User: The target is a DUF501 domain-containing protein from Actinomycetota.

Target sequence: MSAQDRDDAAKQLGRELRGEVYLASRCPHARVEVIATSPLLDEKTPFPTLFWLTCPLLKYEVAKLENSDFRVRLKERLVSDSGFAEALEQAENRYNGEREHWAREMGKSEAGVYFEGRRGIGGTVSGGMKCLHAHLAHFLAGEANPIGADVAAAIRDCQVERCDGNCERFIKGARKS

Starting minibinder: MSEAELRREILREYRALVEANGLSRSELSRMIARTEVRLRDGARYSRRWRRYLRIRLWVLRILRRERR

Backbone model:
Amino acid sequence: MSAQDRDDAAKQLGRELRGEVYLASRCPHARVEVIATSPLLDEKTPFPTLFWLTCPLLKYEVAKLENSDFRVRLKERLVSDSGFAEALEQAENRYNGEREHWAREMGKSEAGVYFEGRRGIGGTVSGGMKCLHAHLAHFLAGEANPIGADVAAAIRDCQVERCDGNCERFIKGARKS
Amino acid sequence: MSEAELRREILREYRALVEANGLSRSELSRMIARTEVRLRDGARYSRRWRRYLRIRLWVLRILRRERR
Repeated sequence: MSAQDRDDAAKQLGRELRGEVYLASRCPHARVEVIATSPLLDEKTPFPTLFWLTCPLLKYEVAKLENSDFRVRLKERLVSDSGFAEALEQAENRYNGEREHWAREMGKSEAGVYFEGRRGIGGTVSGGMKCLHAHLAHFLAGEANPIGADVAAAIRDCQVERCDGNCERFIKGARKS
Repeated sequence: MSEAELRREILREYRALVEANGLSRSELSRMIARTEVRLRDGARYSRRWRRYLRIRLWVLRILRRERR
């Protein structure tokens, strides 16, 4: 990713980025939306989150979903819809597989040990839905994540309808709608 | 796993996603563009992982052609 994209992502997140990061998605205004982050910040420090949602408007809208009954409905669907539950398990397997492959390319032959207990998407406990931001980021990176697809559908068009491409308007003190 | 087996597996997975979530042709185009971004910017991916991403592109293009 370009130095400008890296700088923009750091501003969107309000923190400096450590380790290697790559562009994973651009929003409809061609701004950084998702980054892929290396599974190791350095030789000894694992980083279990593979995809970060950087768009501040999406982060705000997802936080609203997390404070609603959206998660309860997803939990009910995981129990009642075995196809949906299996799709989530497959998404977790691919998330972990990509993270392990990247760690191996960085020289860690037993990468799975680094992420034991962190096999959930976003580096959470497996089968968890706590981090809808991570599921959305996974889906927006082009992965087959059924929770991410549901989140994307729930907040569809917000970037087109409420954003002109100036991410700073939504960083820190984002406006309520 | 052979390349043919991998292609079938990825096709099955993404077809199921398209059908389960009703993904449109434009949504598939966005997924293709995102996968292309990862291939261009993903310098540290192994040859095996980059091959997987190329197969995903092939799969997504098939699924997009099947949509109106």

Expert: All structures here are computed rather than measured, and each effect on binding is a judgment drawn from a modelled interface.

User: What does R38V+A43Q do to the starting binder?

Expert: Binder R38, in helix 2, rests against target A24, F51 and A141, forms salt bridges with E98 and E143, and hydrogen bonds to the A141 backbone. Binder A43, in a loop, only grazes target Y22. The mutant is predicted to destabilize the complex, and no reliable placement emerges. Valine lacks arginine's reach and charge, a plausible cause, though A43Q may contribute. The starting binder remains the parent sequence.

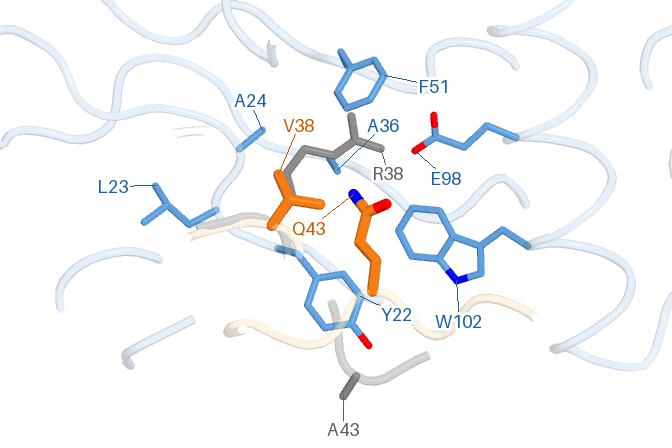
R38V+A43Q is shown near target Y22, F51 and E98, with old side chains in gray, new ones in orange and target residues in blue. These views use one predicted model apiece and draw its polar contacts as dashes; the discussion ignores those that don't recur across predictions.

User: What about D41W+R44F?

Expert: Binder D41, in helix 2, hydrogen bonds to the backbone of target M1 and L23 and touches M1 and Y22. Loop residue R44 also lies against target Y22. These swaps are predicted to be harmful and are dropped. The binding mode becomes uncertain, perhaps because tryptophan is bulky and cannot accept hydrogen bonds as aspartate does, but R44F could also be responsible.

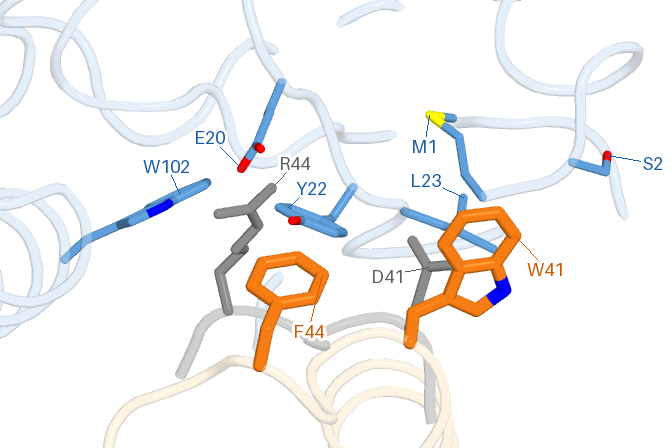
D41W+R44F is overlaid on the earlier pose beside target M1, Y22 and L23.

User: How does I10D+R38F fare?

Expert: Binder I10, in helix 1, has no consistent target contact, while R38 has its salt bridges to target E98 and E143. The pair is predicted to destabilize the complex, so the parent sequence stays. There is no dependable pose to inspect. Phenylalanine cannot supply those salt bridges, and aspartate in place of I10 might disturb the binder's own fold.

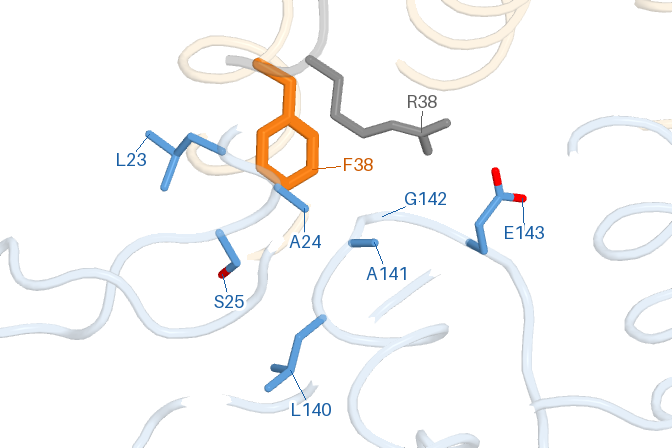
R38F appears with target A24, A141 and E143.

User: And L17K by itself?

Expert: Binder L17, in helix 1, sits against target A144 and P146. Lysine here is predicted to be harmful and is not kept. The binder no longer docks convincingly, probably because this nonpolar patch offers nothing to compensate for burying a charge.

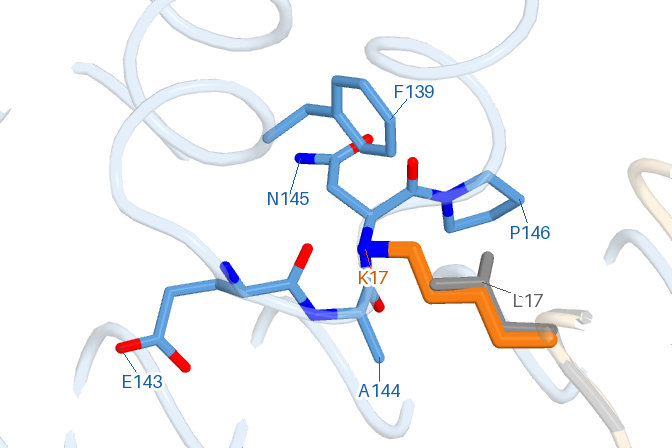
L17K is superimposed on the earlier pose near target F139, A144 and P146.

User: What happens with A43V?

Expert: Binder A43 makes only glancing contact with target Y22. The swap is predicted to stabilize the complex and enters the parent sequence. Valine nestles against target Y22 and W102, suggesting that a larger nonpolar group suits these aromatic rings. That apparently outweighs the loss of binder R44's contact with target Y22 and binder S46's with target E105.

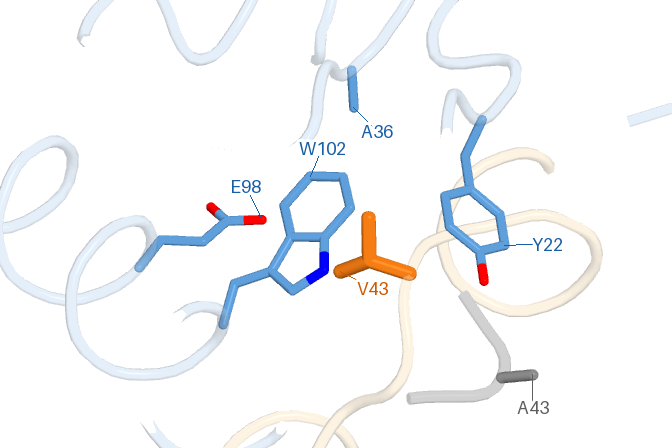
A43V is shown by target Y22 and W102, with the old binder laid onto the new pose.

User: What does L17F+R56Q do?

Expert: In the current parent sequence, L17 touches target A144. Binder R56, in helix 3, pairs with target E143 and hydrogen bonds to the G142 backbone. Together the swaps are predicted to be helpful, and both carry forward. F17 spreads across target F139, A144, N145, P146 and A149, while Q56 hydrogen bonds to E143. Nearby contacts rearrange, with binder Y14 trading target backbone hydrogen bonds for one to E143. The ring plausibly covers the patch that seems to reject lysine, though neither swap is tested alone.

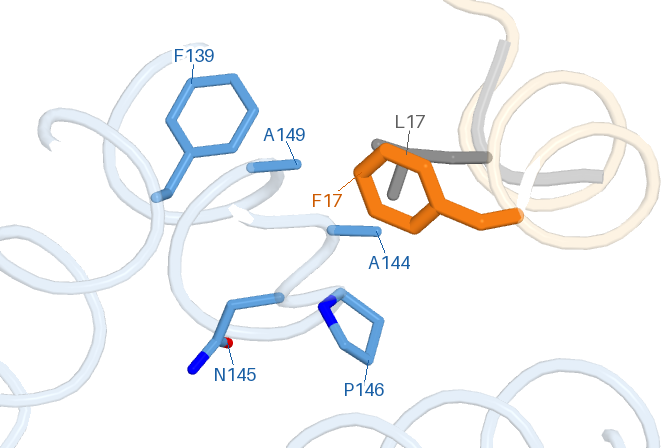
L17F is drawn with target F139, A144, P146 and A149.

User: How about E13M+N21Q?

Expert: Both sit in binder helix 1. E13 touches target Q90 and forms a salt bridge with R94. N21 lies against target P146 and A149 and hydrogen bonds to D150 and the P146 backbone. This mutant is predicted to destabilize the complex and is set aside. M13 still touches target Q90 and R94, and Q21 still touches P146 and A149, but the salt bridge and both hydrogen bonds vanish. Packing alone seems a poor substitute, although the blame cannot be divided.

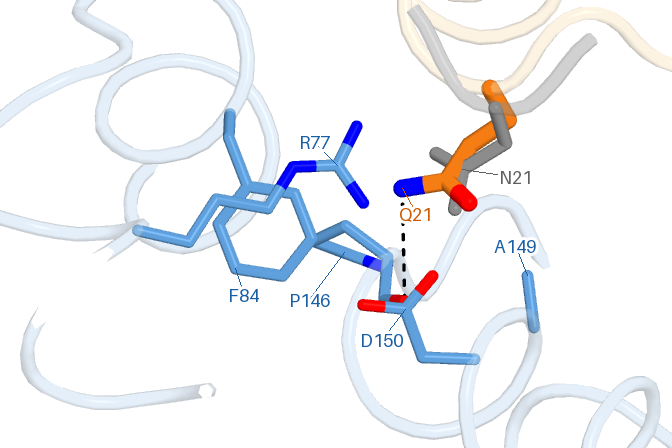
N21Q appears alongside target P146, A149 and D150.

User: What is the prediction for M31L+Y45R?

Expert: Binder M31, in helix 2, contacts target G142, and loop residue Y45 hydrogen bonds to target E98. The combination is predicted to stabilize the complex and becomes the parent sequence. L31 adds contact with target F139. R45 lies along target Y22, W102 and E105, forming a salt bridge with E105, while binder S46 and W49 gain hydrogen bonds to target E105 and E98, respectively. Arginine likely suits this mix of rings and acids, but leucine's packing may matter too.

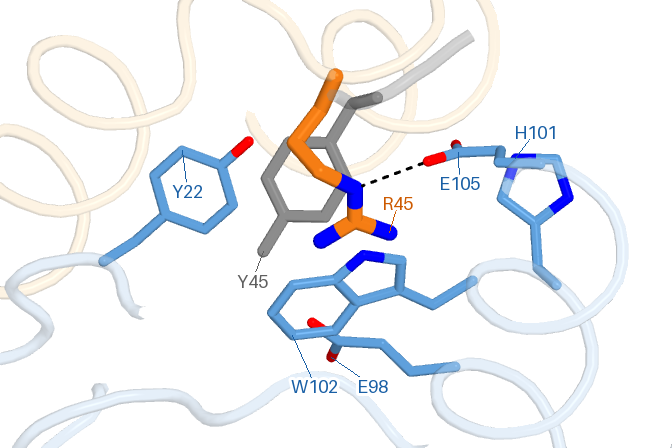
Y45R is shown among target Y22, E98, W102 and E105.

User: And L23E+L31Y?

Expert: Binder L23, in a loop, just brushes target A149, and binder L31 fits against target F139 and G142. The change is predicted to be very harmful, leaving the parent sequence as it is. No trustworthy arrangement is found. Tyrosine may be too large for a spot that accommodates methionine and leucine, or glutamate may upset the binder's loop.

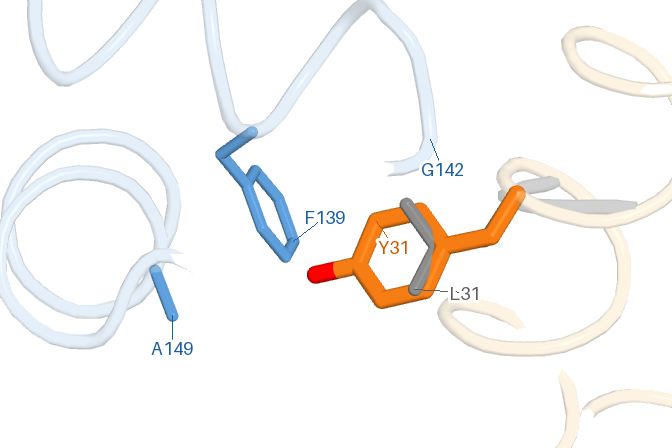
L31Y is placed on the earlier pose next to target F139 and G142.

User: What comes of A16I+W49I?

Expert: Binder A16, in helix 1, makes no lasting target contact. W49, in helix 3, touches and hydrogen bonds to target E98. These swaps are predicted to be helpful, and the parent sequence takes both. I16 reaches target E86, and binder A20 gains contact with target F84. I49 stays against target E98 without the hydrogen bond. Extra packing along helix 1 could explain the gain, though the two effects are not separated.

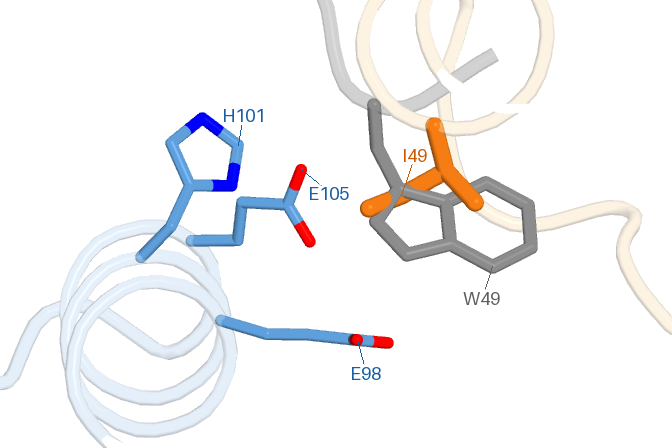
W49I is drawn near target E98, H101 and E105.

User: What does R48E do?

Expert: Binder R48, in helix 3, leans on target H101 and hydrogen bonds to it. Reversing the charge is predicted to be harmless, with no real gain, so the parent sequence keeps arginine. E48 makes both kinds of contact, and binder I49 also reaches target H101. The sign of the charge seems to matter little here.

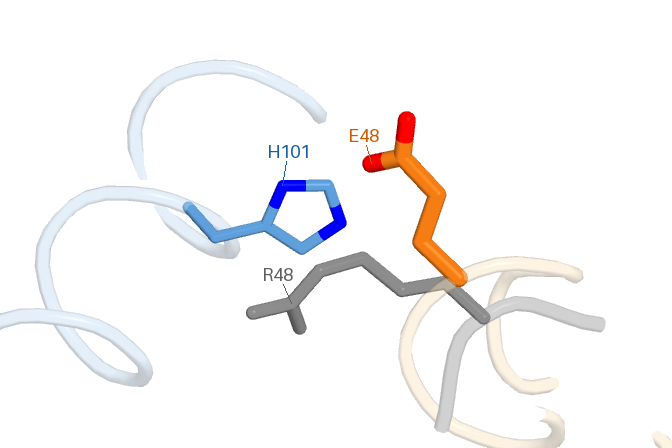
R48E is shown beside target H101.

User: What about D41N+R48E?

Expert: Binder D41 now rests on target L23, and R48 has the same contacts with target H101. This pairing is predicted to destabilize the complex and is not adopted. N41 still touches target L23, while E48 touches H101 without a hydrogen bond. Since R48E alone is neutral, D41N is the likely cause, at least in this combination. Its own contacts do not explain why.

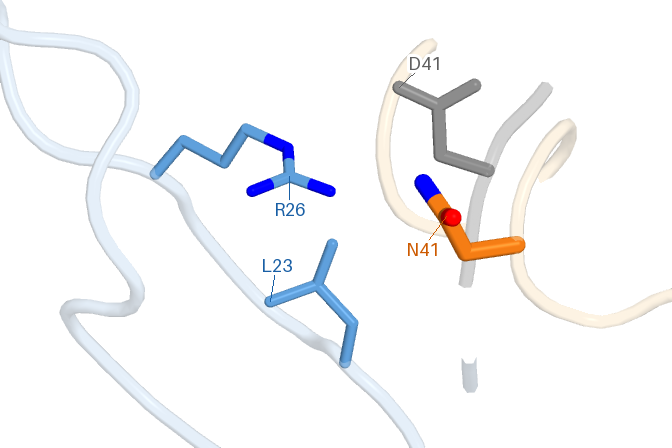
D41N appears with target L23 and R26.

User: How does A20D+R48K turn out?

Expert: Binder A20, in helix 1, sits against target F84, and its backbone hydrogen bonds to target R77. Binder R48 again engages target H101. The mutant is predicted to destabilize the complex severely and is discarded. Its position on the target is unresolved. Because position 48 tolerates even glutamate, suspicion falls on pushing aspartate against target F84, though that swap is not isolated.

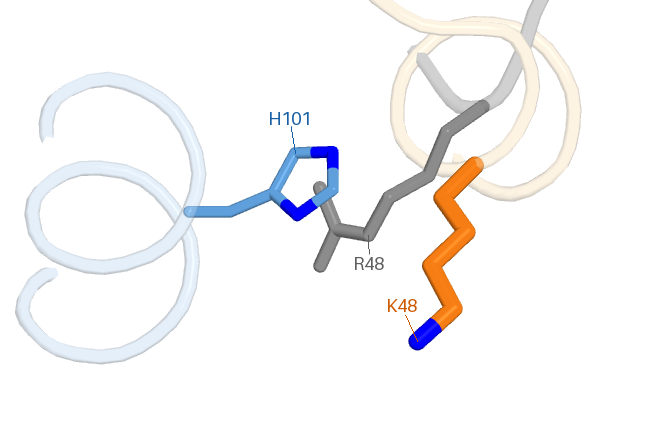
R48K is drawn next to target H101.

User: What happens with E27L+R34F?

Expert: Both belong to binder helix 2. E27 forms a salt bridge with target R156. R34 forms one with target E33, hydrogen bonds to S25 and touches L140. The swaps are predicted to be strongly harmful, and neither is retained. No credible docking results. Neither new side chain can make those polar interactions, and the ring may fit poorly, but either swap could dominate.

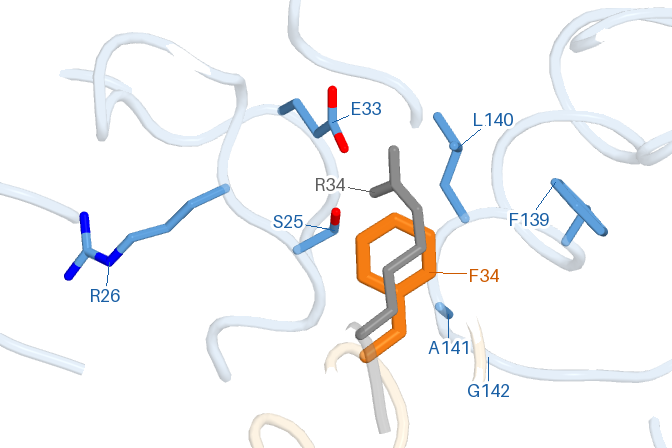
R34F is shown among target S25, E33 and L140.

User: And R34Q?

Expert: Binder R34 has those same links to target S25, E33 and L140. Glutamine is predicted to stabilize the complex and joins the parent sequence. Q34 gives up the salt bridge but keeps the hydrogen bond to target S25, packs against S25 and L140, and adds a hydrogen bond to the R26 backbone. Binder R44 also gains a salt bridge with target E105. Position 34 apparently benefits more from well-placed hydrogen bonds than from charge.

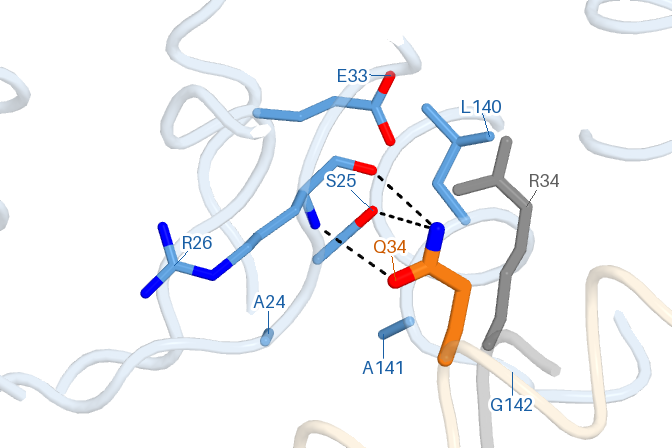
R34Q appears with target S25, R26, E33 and L140.

User: What does V18I+V37T do?

Expert: Binder V18, in helix 1, has no persistent target contact, and V37, in helix 2, touches target L23. The pair is predicted to be helpful and is kept. I18 still makes no steady contact, and T37 still touches target L23. Elsewhere, binder I16 gains target A87 and binder R45 gains target Y22, while binder R44 loses target Y22 and W102. The swapped residues' own contacts do not account for the result, which may reflect a small shift in seating.

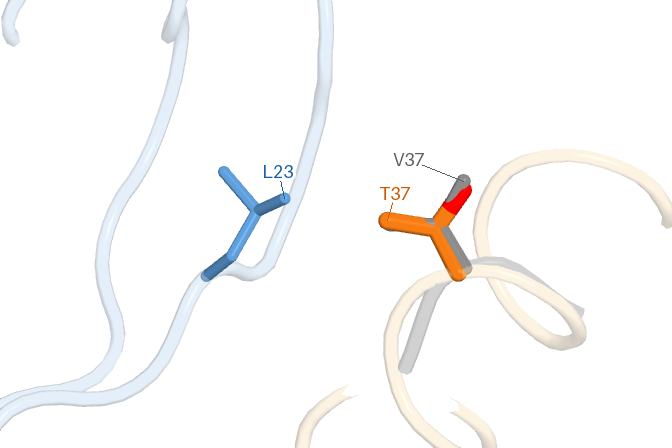
V37T is drawn beside target L23.

User: Which design is best overall?

Expert: That mutant is, and it is predicted to form a far more stable complex than the starting binder, with a confidently modelled interface. It carries A16I+L17F+V18I+M31L+R34Q+V37T+A43V+Y45R+W49I+R56Q.

Final sequence: MSEAELRREILREYRIFIEANGLSRSELSRLIAQTETRLRDGVRRSRRIRRYLRIQLWVLRILRRERR

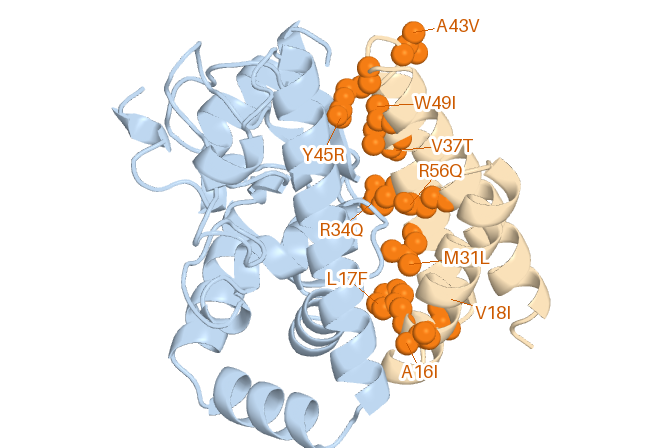
The whole final complex is shown with the target in pale blue, the binder in pale orange and the side chains that differ from the start as orange spheres.

User: What does this target want from a binder?

Expert: The predictions favor nonpolar packing surrounded by specific polar contacts. Single swaps give the clearest evidence: glutamine at binder position 34 for target S25 and the R26 backbone, valine over alanine at 43, and no lysine at 17. Position 48 accepts either charge.

Combined swaps, which are less conclusive, favor F17 and L31 near target F139, I16 against target G83, E86 and A87, and R45 by target Y22, W102 and E98. They also support keeping binder R38 for target E98 and E143, E13 for target R94, N21 for target D150, E27 for target R156, and D41 by target M1 and L23.

The predictions disfavor charge against the nonpolar patches facing binder positions 17 and probably 20, and they suggest avoiding aromatic rings at 31, 34, 38 and 41, especially where a ring would displace salt bridges or hydrogen bonds.